User: A phenylalanine sits on a loop beside the helices that form most of this site. The target is an Hpt domain-containing protein from Hyphomicrobiales, and the binder is a nanobody.

Target sequence: MSAVSQQHFVSHPEPVTSLVFDEDHFARQTFGDFGLQQEIIALFLAQVDDARKALAAPMTTTAWRFMTHTLKGSAGAVGALRLAELAAGWELAGSPKDADMRLAILQQFESETAAFAAAARLYRN

Starting nanobody: DVQLQASGGGSVQAGGSLRLSCVASQNTVNFVAMGWYRQVPGSQRERVALIFGNLILYAGSVEGRFTISRDNAKNSIYLQMNNLKPEDSAVYYCRAANGDDYWGQGTQVTVSS

The predicted pose of the binder on its target:
């Protein structure tokens, strides 16, 4: 759990999560309702895709704060704890300074998104 | 030990509007999920609208007509119901989760033709 530490520009004070998807939390917060769970996962993944597209270009400070704050809240709510920590770190660090930093952030985001999508696969059908 | 109190129901002509309120006995910031369900006699409760974190879900039958909102300063959620139809007639219940599952008492909505 140190892939983030190889990217100097995307730093966290100290990563504390080991969970890609806290499924027990998600089950409790969704009343065990599988149909609701499927809808929430679909909406969350769409929001993640919107964030990925936004990361393809430079962002204003205001847009960066809104995107990272929104992603942090949504990821926390669904139990996507690694994504929530990633977004929290981005919110604190501010928008990337150049294209190389932005690409590194995007690659990290795509990797963690893929991990979450795999962990949540039962709810994606 | 959480109580949810729903209010704002009543009778209205088709095409009219109503606003439902649900007040929680605790700070609503702690609730990941808060929303509205409805039930007609003889049927199961159906989900109408839900706030889950910052995600919002609507039943297809009410999308575009109903708006759910949350005011954490007042520990409340609301359901603005516009362009009401007779098929919207039901008892409306608020529901919330903060790790545990809570239901409010219902409030009756009756829409006349």
């Amino acid at each position: 759990m140190s892939a983030v530490s190889q990217q100097h520009f995307v730093s966290h004070p100290e990563p504390v999560t080991s969970l890609v998807f806290d499924e027990d939390h998600f089950a409790r917060q969704t009343f065990g309702d599988f149909g609701l769970q499927q809808e929430i996962i679909a909406l969350f993944l769409a929001q993640v895709d919107d964030a990925r597209k936004a990361l393809a270009a430079p962002m204003t400070t205001t847009a960066w704060r809104f995107m990272t704050h929104t992603l942090k809240g949504s990821a926390g709510a669904v139990g996507a704890l690694r994504l929530a920590e990633l977004a929290a770190g981005w919110e604190l660090a501010g928008s990337p300074k150049d294209a190389d930093m932005r690409l590194a952030i995007l690659q990290q985001f795509e990797s963690e998104t893929a991990a979450f999508a795999a962990a949540a696969r039962l709810y994606r059908n | 030990d959480v109580q949810l109190q729903a209010s704002g129901g009543g009778s209205v002509q088709a095409g009219g509007s109503l606003r439902l309120s649900c007040v929680a006995s605790q700070n609503t910031v702690n609730f990941v999920a808060m929303g509205w369900y409805r039930q007609v006699p003889g049927s199961q409760r159906e989900r109408v609208a839900l706030i889950f974190g910052n995600l919002i879900l609507y039943a297809g039958s009410v999308e575009g007509r109903f708006t759910i909102s949350r005011d954490n300063a007042k520990n409340s959620i609301y359901l603005q119901m516009n362009n009401l139809k007779p098929e919207d007639s039901a008892v409306y219940y608020c529901r919330a989760a903060n790790g545990d599952d809570y239901w409010g008492q219902g409030t009756q909505v009756t829409v006349s033709s």

How do they meet?

Model: That loop residue, target Phe31, lies against the binder's CDR1 and CDR3, while CDR2 covers a largely hydrophobic patch on the helices. Numbering runs sequentially along each chain, without an antibody scheme. Every structure and every effect on binding here is predicted by computation, not measured.

User: The first round is Val29→Ser in the binder's CDR1, where the valine has no consistent contact with the target. What happens?

Model: Predicted binding is essentially unchanged. Serine makes no lasting contact either, so the position seems to lie outside the interface. The starting sequence remains the working design, the baseline for the next swap.

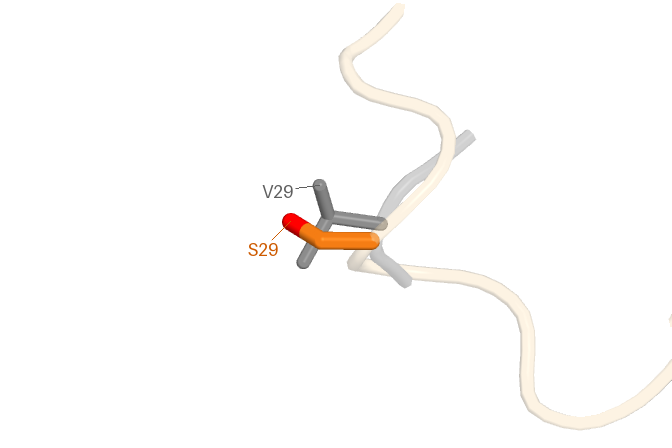
Val29→Ser, with no target residue near enough to draw; in the close-ups, old side chains are gray, new ones orange and target residues blue. Here and below, any dashes link polar atoms that lie close in one sampled model; the text counts only contacts that most of the models share.

User: What about Gly53→Ala in CDR2? The glycine only grazes target Ala77.

Model: That brings a large predicted gain, and Ala53 enters the working design. It lightly touches target Gly73, Ser74 and Ala77. Binder Asn54 gains a hydrogen bond to target Gln47, while binder Phe52 loses contact with target Phe26. The methyl group may fit snugly against these small helix residues and steady the loop.

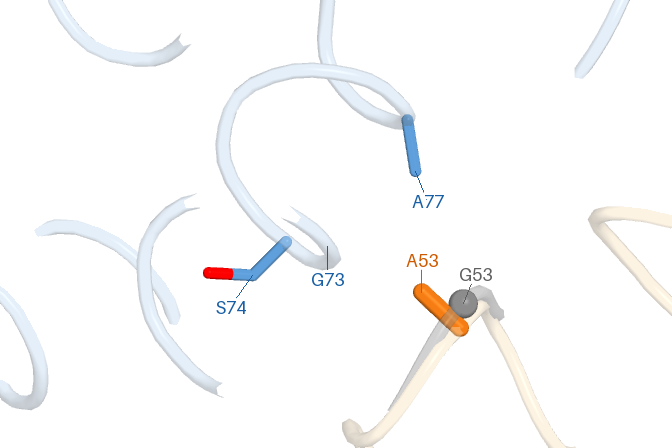
Gly53→Ala, with target Gly73, Ser74 and Ala77.

User: In CDR3, Ala97 rests against target Phe31. How does Ala97→Gly fare?

Model: It gives a clear predicted gain and is carried forward alongside Ala53. Glycine merely brushes target Gln29, but binder Asn98 and the backbone of Gly99 now hydrogen-bond to that glutamine. Removing the methyl probably lets the loop settle where those bonds can form.

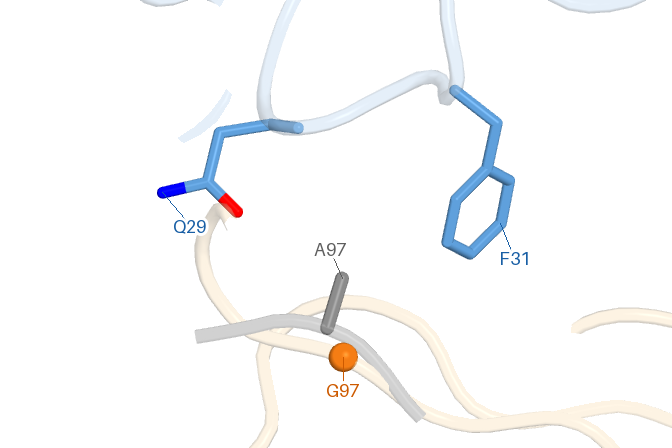
Ala97→Gly, with target Gln29 and Phe31.

User: Leu55 in CDR2 lies against target Leu43 and Phe44. What does Leu55→Gln do?

Model: The predicted loss is large. Glutamine keeps Leu43 and hydrogen-bonds to target Gln47, but gives up Phe44. Binder Asn54 loses its own bond to Gln47, and binder Phe52 and Leu57 lose target Val78 and Ile40, respectively. A polar amide seems a poor trade for hydrophobic packing here.

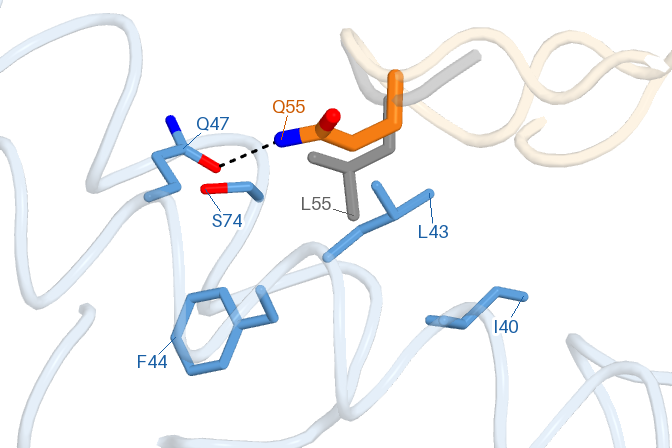
Leu55→Gln, with target Ile40, Leu43, Phe44, Gln47 and Ser74.

User: And Leu55→Val, at the same spot against target Leu43 and Phe44?

Model: This is also a large predicted loss, so leucine stays. Valine touches Leu43 but not Phe44. Binder Asn54 picks up a hydrogen bond to target Ser74, but Phe52 loses target Val78 and Gly99 loses its bond to target Gln29. The position appears to need leucine's reach as well as its hydrophobicity.

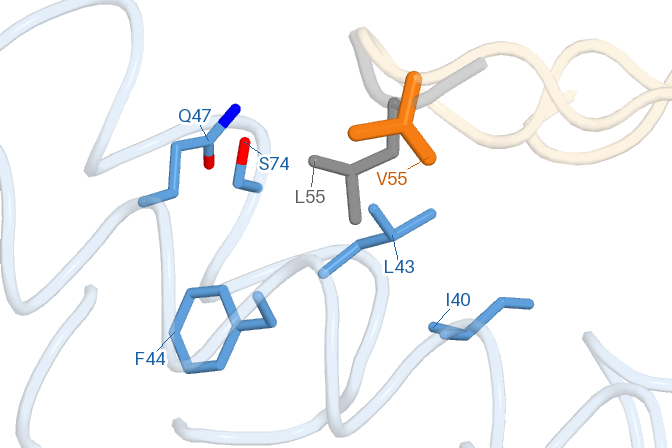
Leu55→Val, with target Ile40, Leu43, Phe44, Gln47 and Ser74.

User: Arg95 in CDR3 leans on the ring of target Phe31. What comes of Arg95→Met?

Model: A large predicted loss, although methionine still touches Phe31. The contacts alone don't explain it. One possibility is that arginine's positive charge interacts favorably with the aromatic ring, which a neutral chain cannot reproduce.

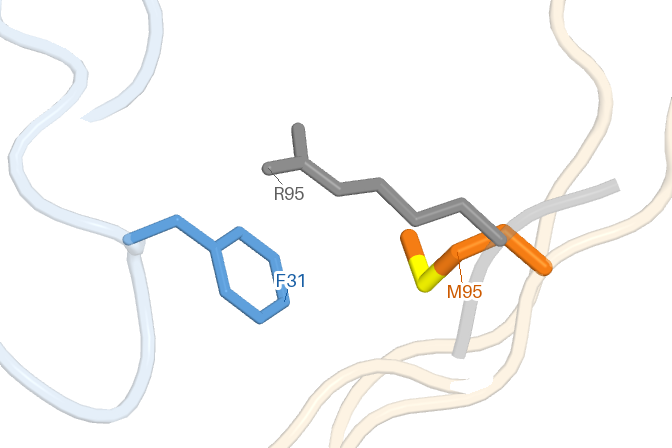
Arg95→Met, with target Phe31.

User: Suppose that arginine against target Phe31 becomes aromatic, with Arg95→Phe?

Model: The prediction again shows a large loss. The new ring meets Phe31, but binder Ala33 no longer does, and the bond from Gly99 to target Gln29 disappears. Besides lacking the charge, the rigid ring may displace its neighbors.

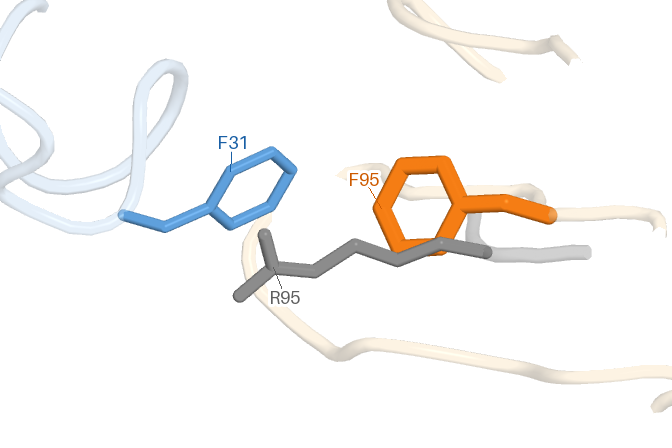
Arg95→Phe, with target Phe31.

User: Gly99 in CDR3 hydrogen-bonds to target Gln29 through its backbone. What follows from Gly99→Thr?

Model: A large loss is predicted. Threonine contacts target Arg28, but both this position and binder Asn98 lose their bonds to Gln29. A side chain that branches close to the backbone may resist the loop shape that glycine allows.

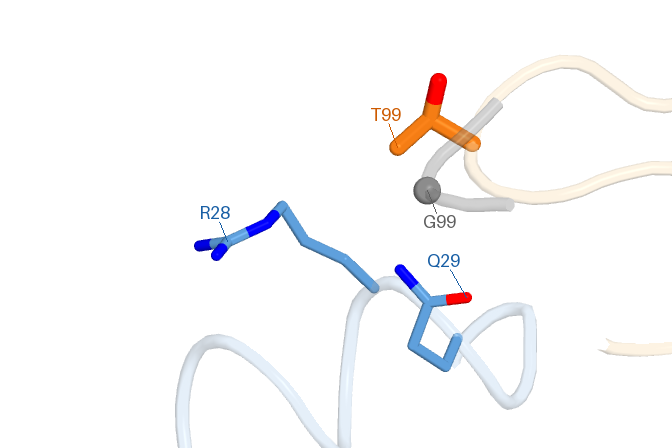
Gly99→Thr, with target Arg28 and Gln29.

User: Back at the arginine beside target Phe31, how does Arg95→Leu compare with the working design?

Model: It is a clear predicted loss, though milder than with methionine or phenylalanine. Leucine also touches Phe31, and the contacts don't show why it costs less. All these replacements keep the contact and still lose, which suggests that arginine's charged, hydrogen-bonding tip matters. Arg95 stays.

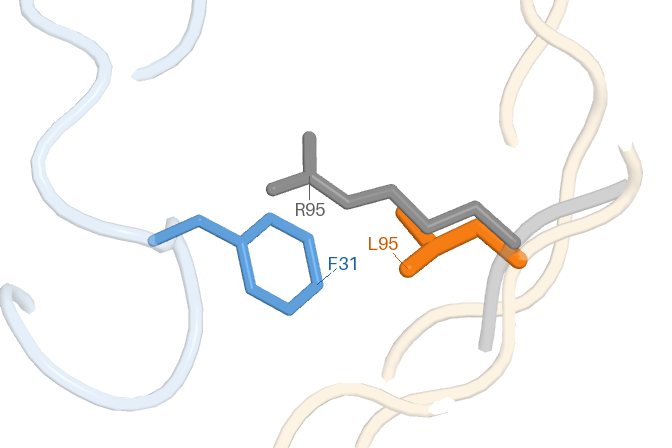
Arg95→Leu, with target Phe31.

User: Asn54 in CDR2 hydrogen-bonds to target Gln47 and to the backbone of target Thr70. What about Asn54→Leu?

Model: That swap produces a large predicted loss. Leucine lies against Thr70 but can form neither bond, and the link from binder Gly99 to target Gln29 goes too. This edge of the patch apparently needs a polar partner.

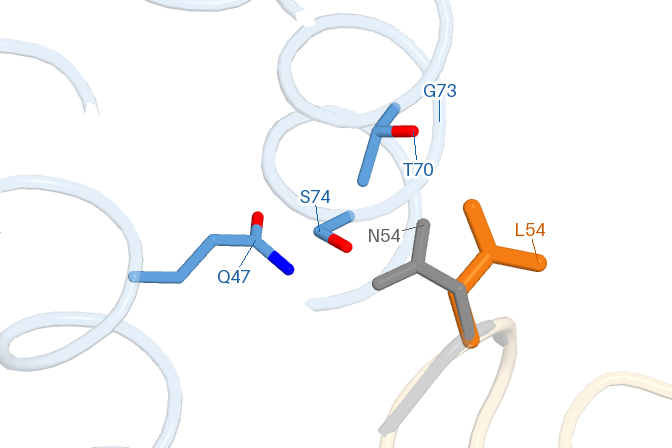
Asn54→Leu, with target Gln47, Thr70, Gly73 and Ser74.

User: Asn54→Asp puts a similar shape where the amide bonds to target Gln47 and Thr70. How does that turn out?

Model: As a clear predicted loss, so asparagine is retained. Aspartate touches Thr70 without either hydrogen bond. Asparagine's amide can donate a hydrogen bond, as a backbone carbonyl requires, and the likely problem is that neither aspartate's side chain nor leucine's can.

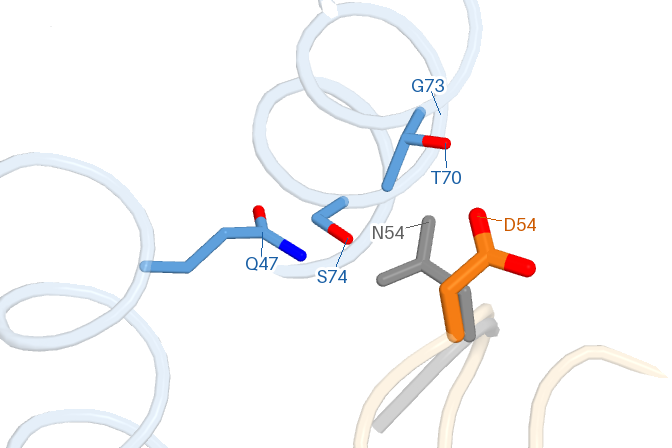
Asn54→Asp, with target Gln47, Thr70, Gly73 and Ser74.

User: Val32 in CDR1 sits against target Gln29. What is the effect of Val32→Thr?

Model: There is no appreciable predicted change, and the working design keeps valine. Threonine preserves the contact and adds a hydrogen bond to Gln29. That bond may only repay the cost of pulling water off the hydroxyl.

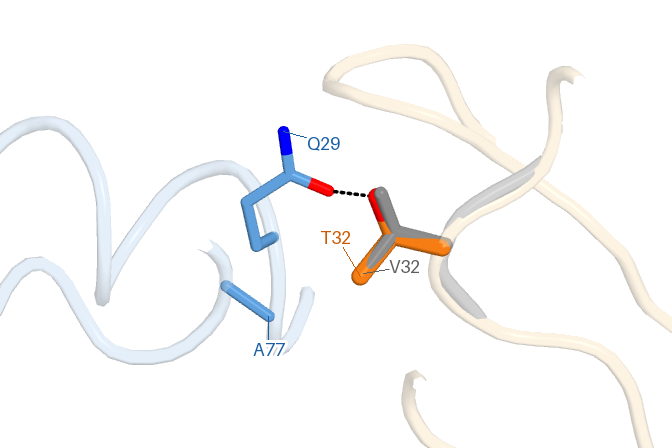
Val32→Thr, with target Gln29 and Ala77.

User: Its neighbor Ala33 touches target Phe31. And Ala33→Met?

Model: The prediction stays about level, so alanine remains. Methionine touches Phe31 too and finds no new partner. There seems to be room for a longer side chain, but little to gain from one.

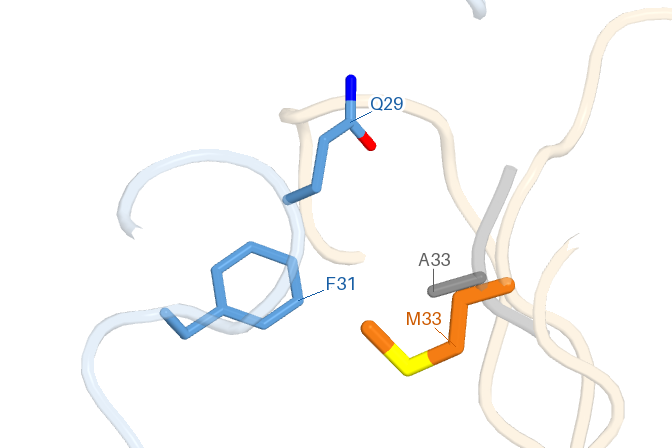
Ala33→Met, with target Gln29 and Phe31.

User: Phe52 in CDR2 nestles among target Gln29, Thr30, Ile40, Ala77 and Val78. What happens with Phe52→Thr?

Model: The predicted loss is large, and the variant cannot be placed on the target with confidence, so its contacts are uncertain. A small polar side chain would presumably leave empty much of the space the ring fills.

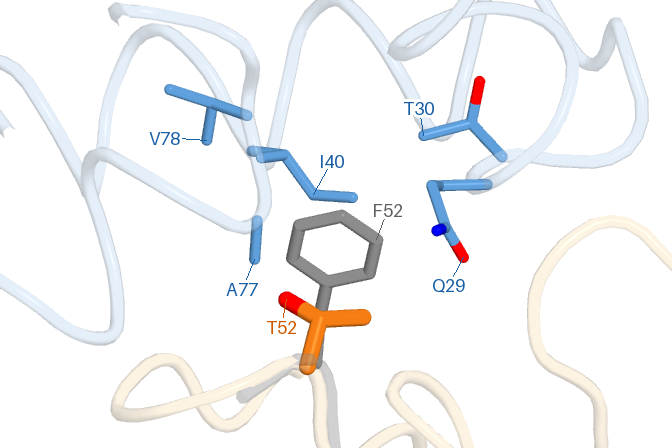
Phe52→Thr laid onto the working design's pose, with target Gln29, Thr30, Ile40, Ala77 and Val78.

User: Returning to Gly99 and its backbone bond to target Gln29, what does Gly99→Tyr give?

Model: A clear predicted loss, smaller than with threonine. Tyrosine keeps the backbone bond, lies against target His25, Arg28 and Gln29, and hydrogen-bonds to His25. Those added contacts don't account for the result. Both replacements may strain a turn that suits glycine, which stays.

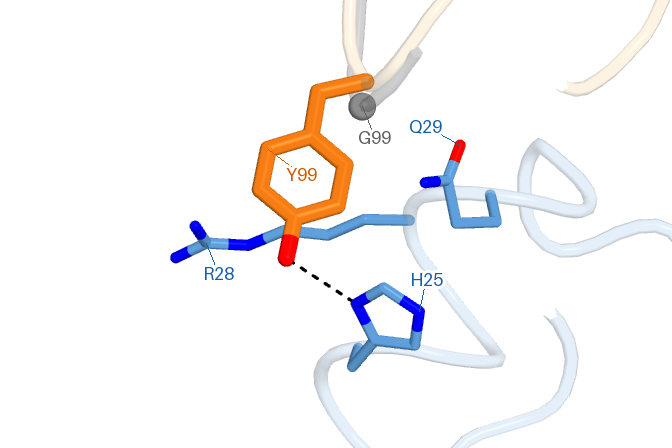
Gly99→Tyr, with target His25, Arg28 and Gln29.

User: Asp101 in CDR3 also borders target Phe31. How does Asp101→Lys do?

Model: It comes out as a large predicted loss. Lysine only skims Phe31, and binder Gly99 loses its bond to target Gln29, though Asn54 gains a contact with target Ser74. The aspartate may help organize CDR3, perhaps through nearby Arg95, which a lysine would repel.

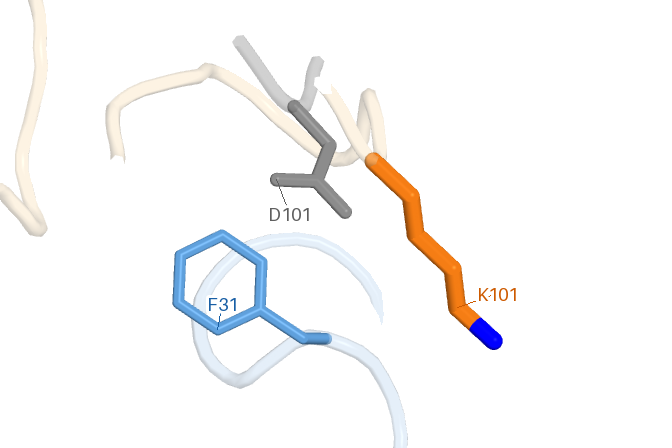
Asp101→Lys, with target Phe31.

User: What if Phe52, set among target Gln29, Thr30, Ile40, Ala77 and Val78, undergoes Phe52→Leu?

Model: A large predicted loss follows. Leucine still reaches Gln29, Ile40 and Ala77 but misses Thr30 and Val78, and the bond from binder Gly99 to Gln29 is gone. Taken with the threonine result, this suggests that the hollow needs the full breadth of the ring.

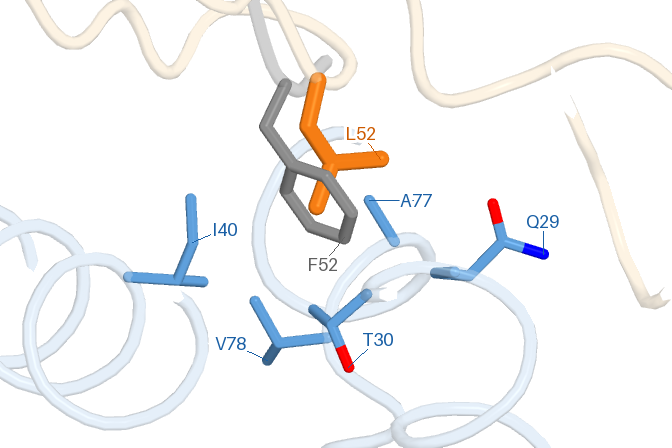
Phe52→Leu, with target Gln29, Thr30, Ile40, Ala77 and Val78.

User: And Asp101→Pro, replacing the aspartate next to target Phe31?

Model: Here the predicted loss is large, so aspartate is kept. Proline makes no sustained contact with the target, and binder Gly99 again loses its bond to target Gln29. As with lysine, removing the aspartate seems to unsettle CDR3, and proline's constrained backbone may add to that.

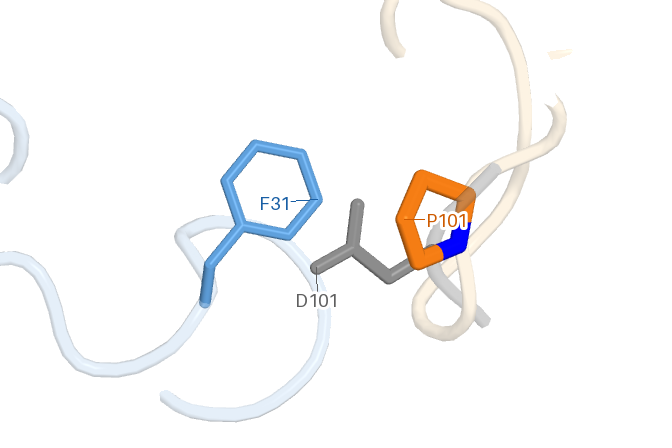
Asp101→Pro, with target Phe31.

User: Which design comes out best overall?

Model: The one carrying Gly53→Ala/Ala97→Gly. It shows a large predicted gain over the start, and its interface is modelled with confidence.

Final nanobody: DVQLQASGGGSVQAGGSLRLSCVASQNTVNFVAMGWYRQVPGSQRERVALIFANLILYAGSVEGRFTISRDNAKNSIYLQMNNLKPEDSAVYYCRAGNGDDYWGQGTQVTVSS

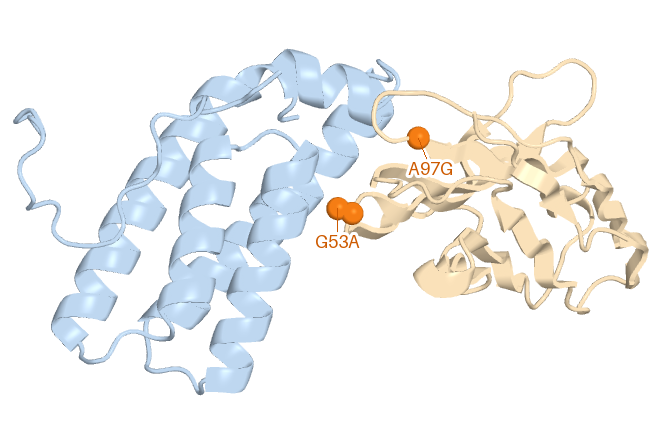
The final complex, with the target in pale blue, the binder in pale orange and the side chains that differ from the start as orange spheres.

User: So what does this target want from a binder?

Model: On the helices, the predictions favor a CDR2 with a broad aromatic ring at 52, an alanine's methyl at 53, an amide at 54 for target Gln47 and Thr70, and a leucine at 55 that reaches target Phe44. Binder Leu50 and Leu57 extend the hydrophobic contact, and framework Arg47 forms salt bridges with target Asp33 and Glu39, though no round tests these positions.

Around target Phe31 and Gln29, the predictions favor a CDR3 with Arg95 and Asp101 beside the ring, and glycines at 97 and 99, which seem to let Asn98 and the backbone bond to the glutamine. Binder positions 29, 32 and 33 tolerate the swaps tried without benefit.

The predictions argue against shrinking 52 or 55, making 55 polar, removing the amide at 54, giving up the native charge at 95 or 101, or adding bulk at 99. An extra hydrogen bond or contact is not enough by itself, and the predicted gains come from adding or removing a single methyl group where it appears to help neighboring residues meet the target.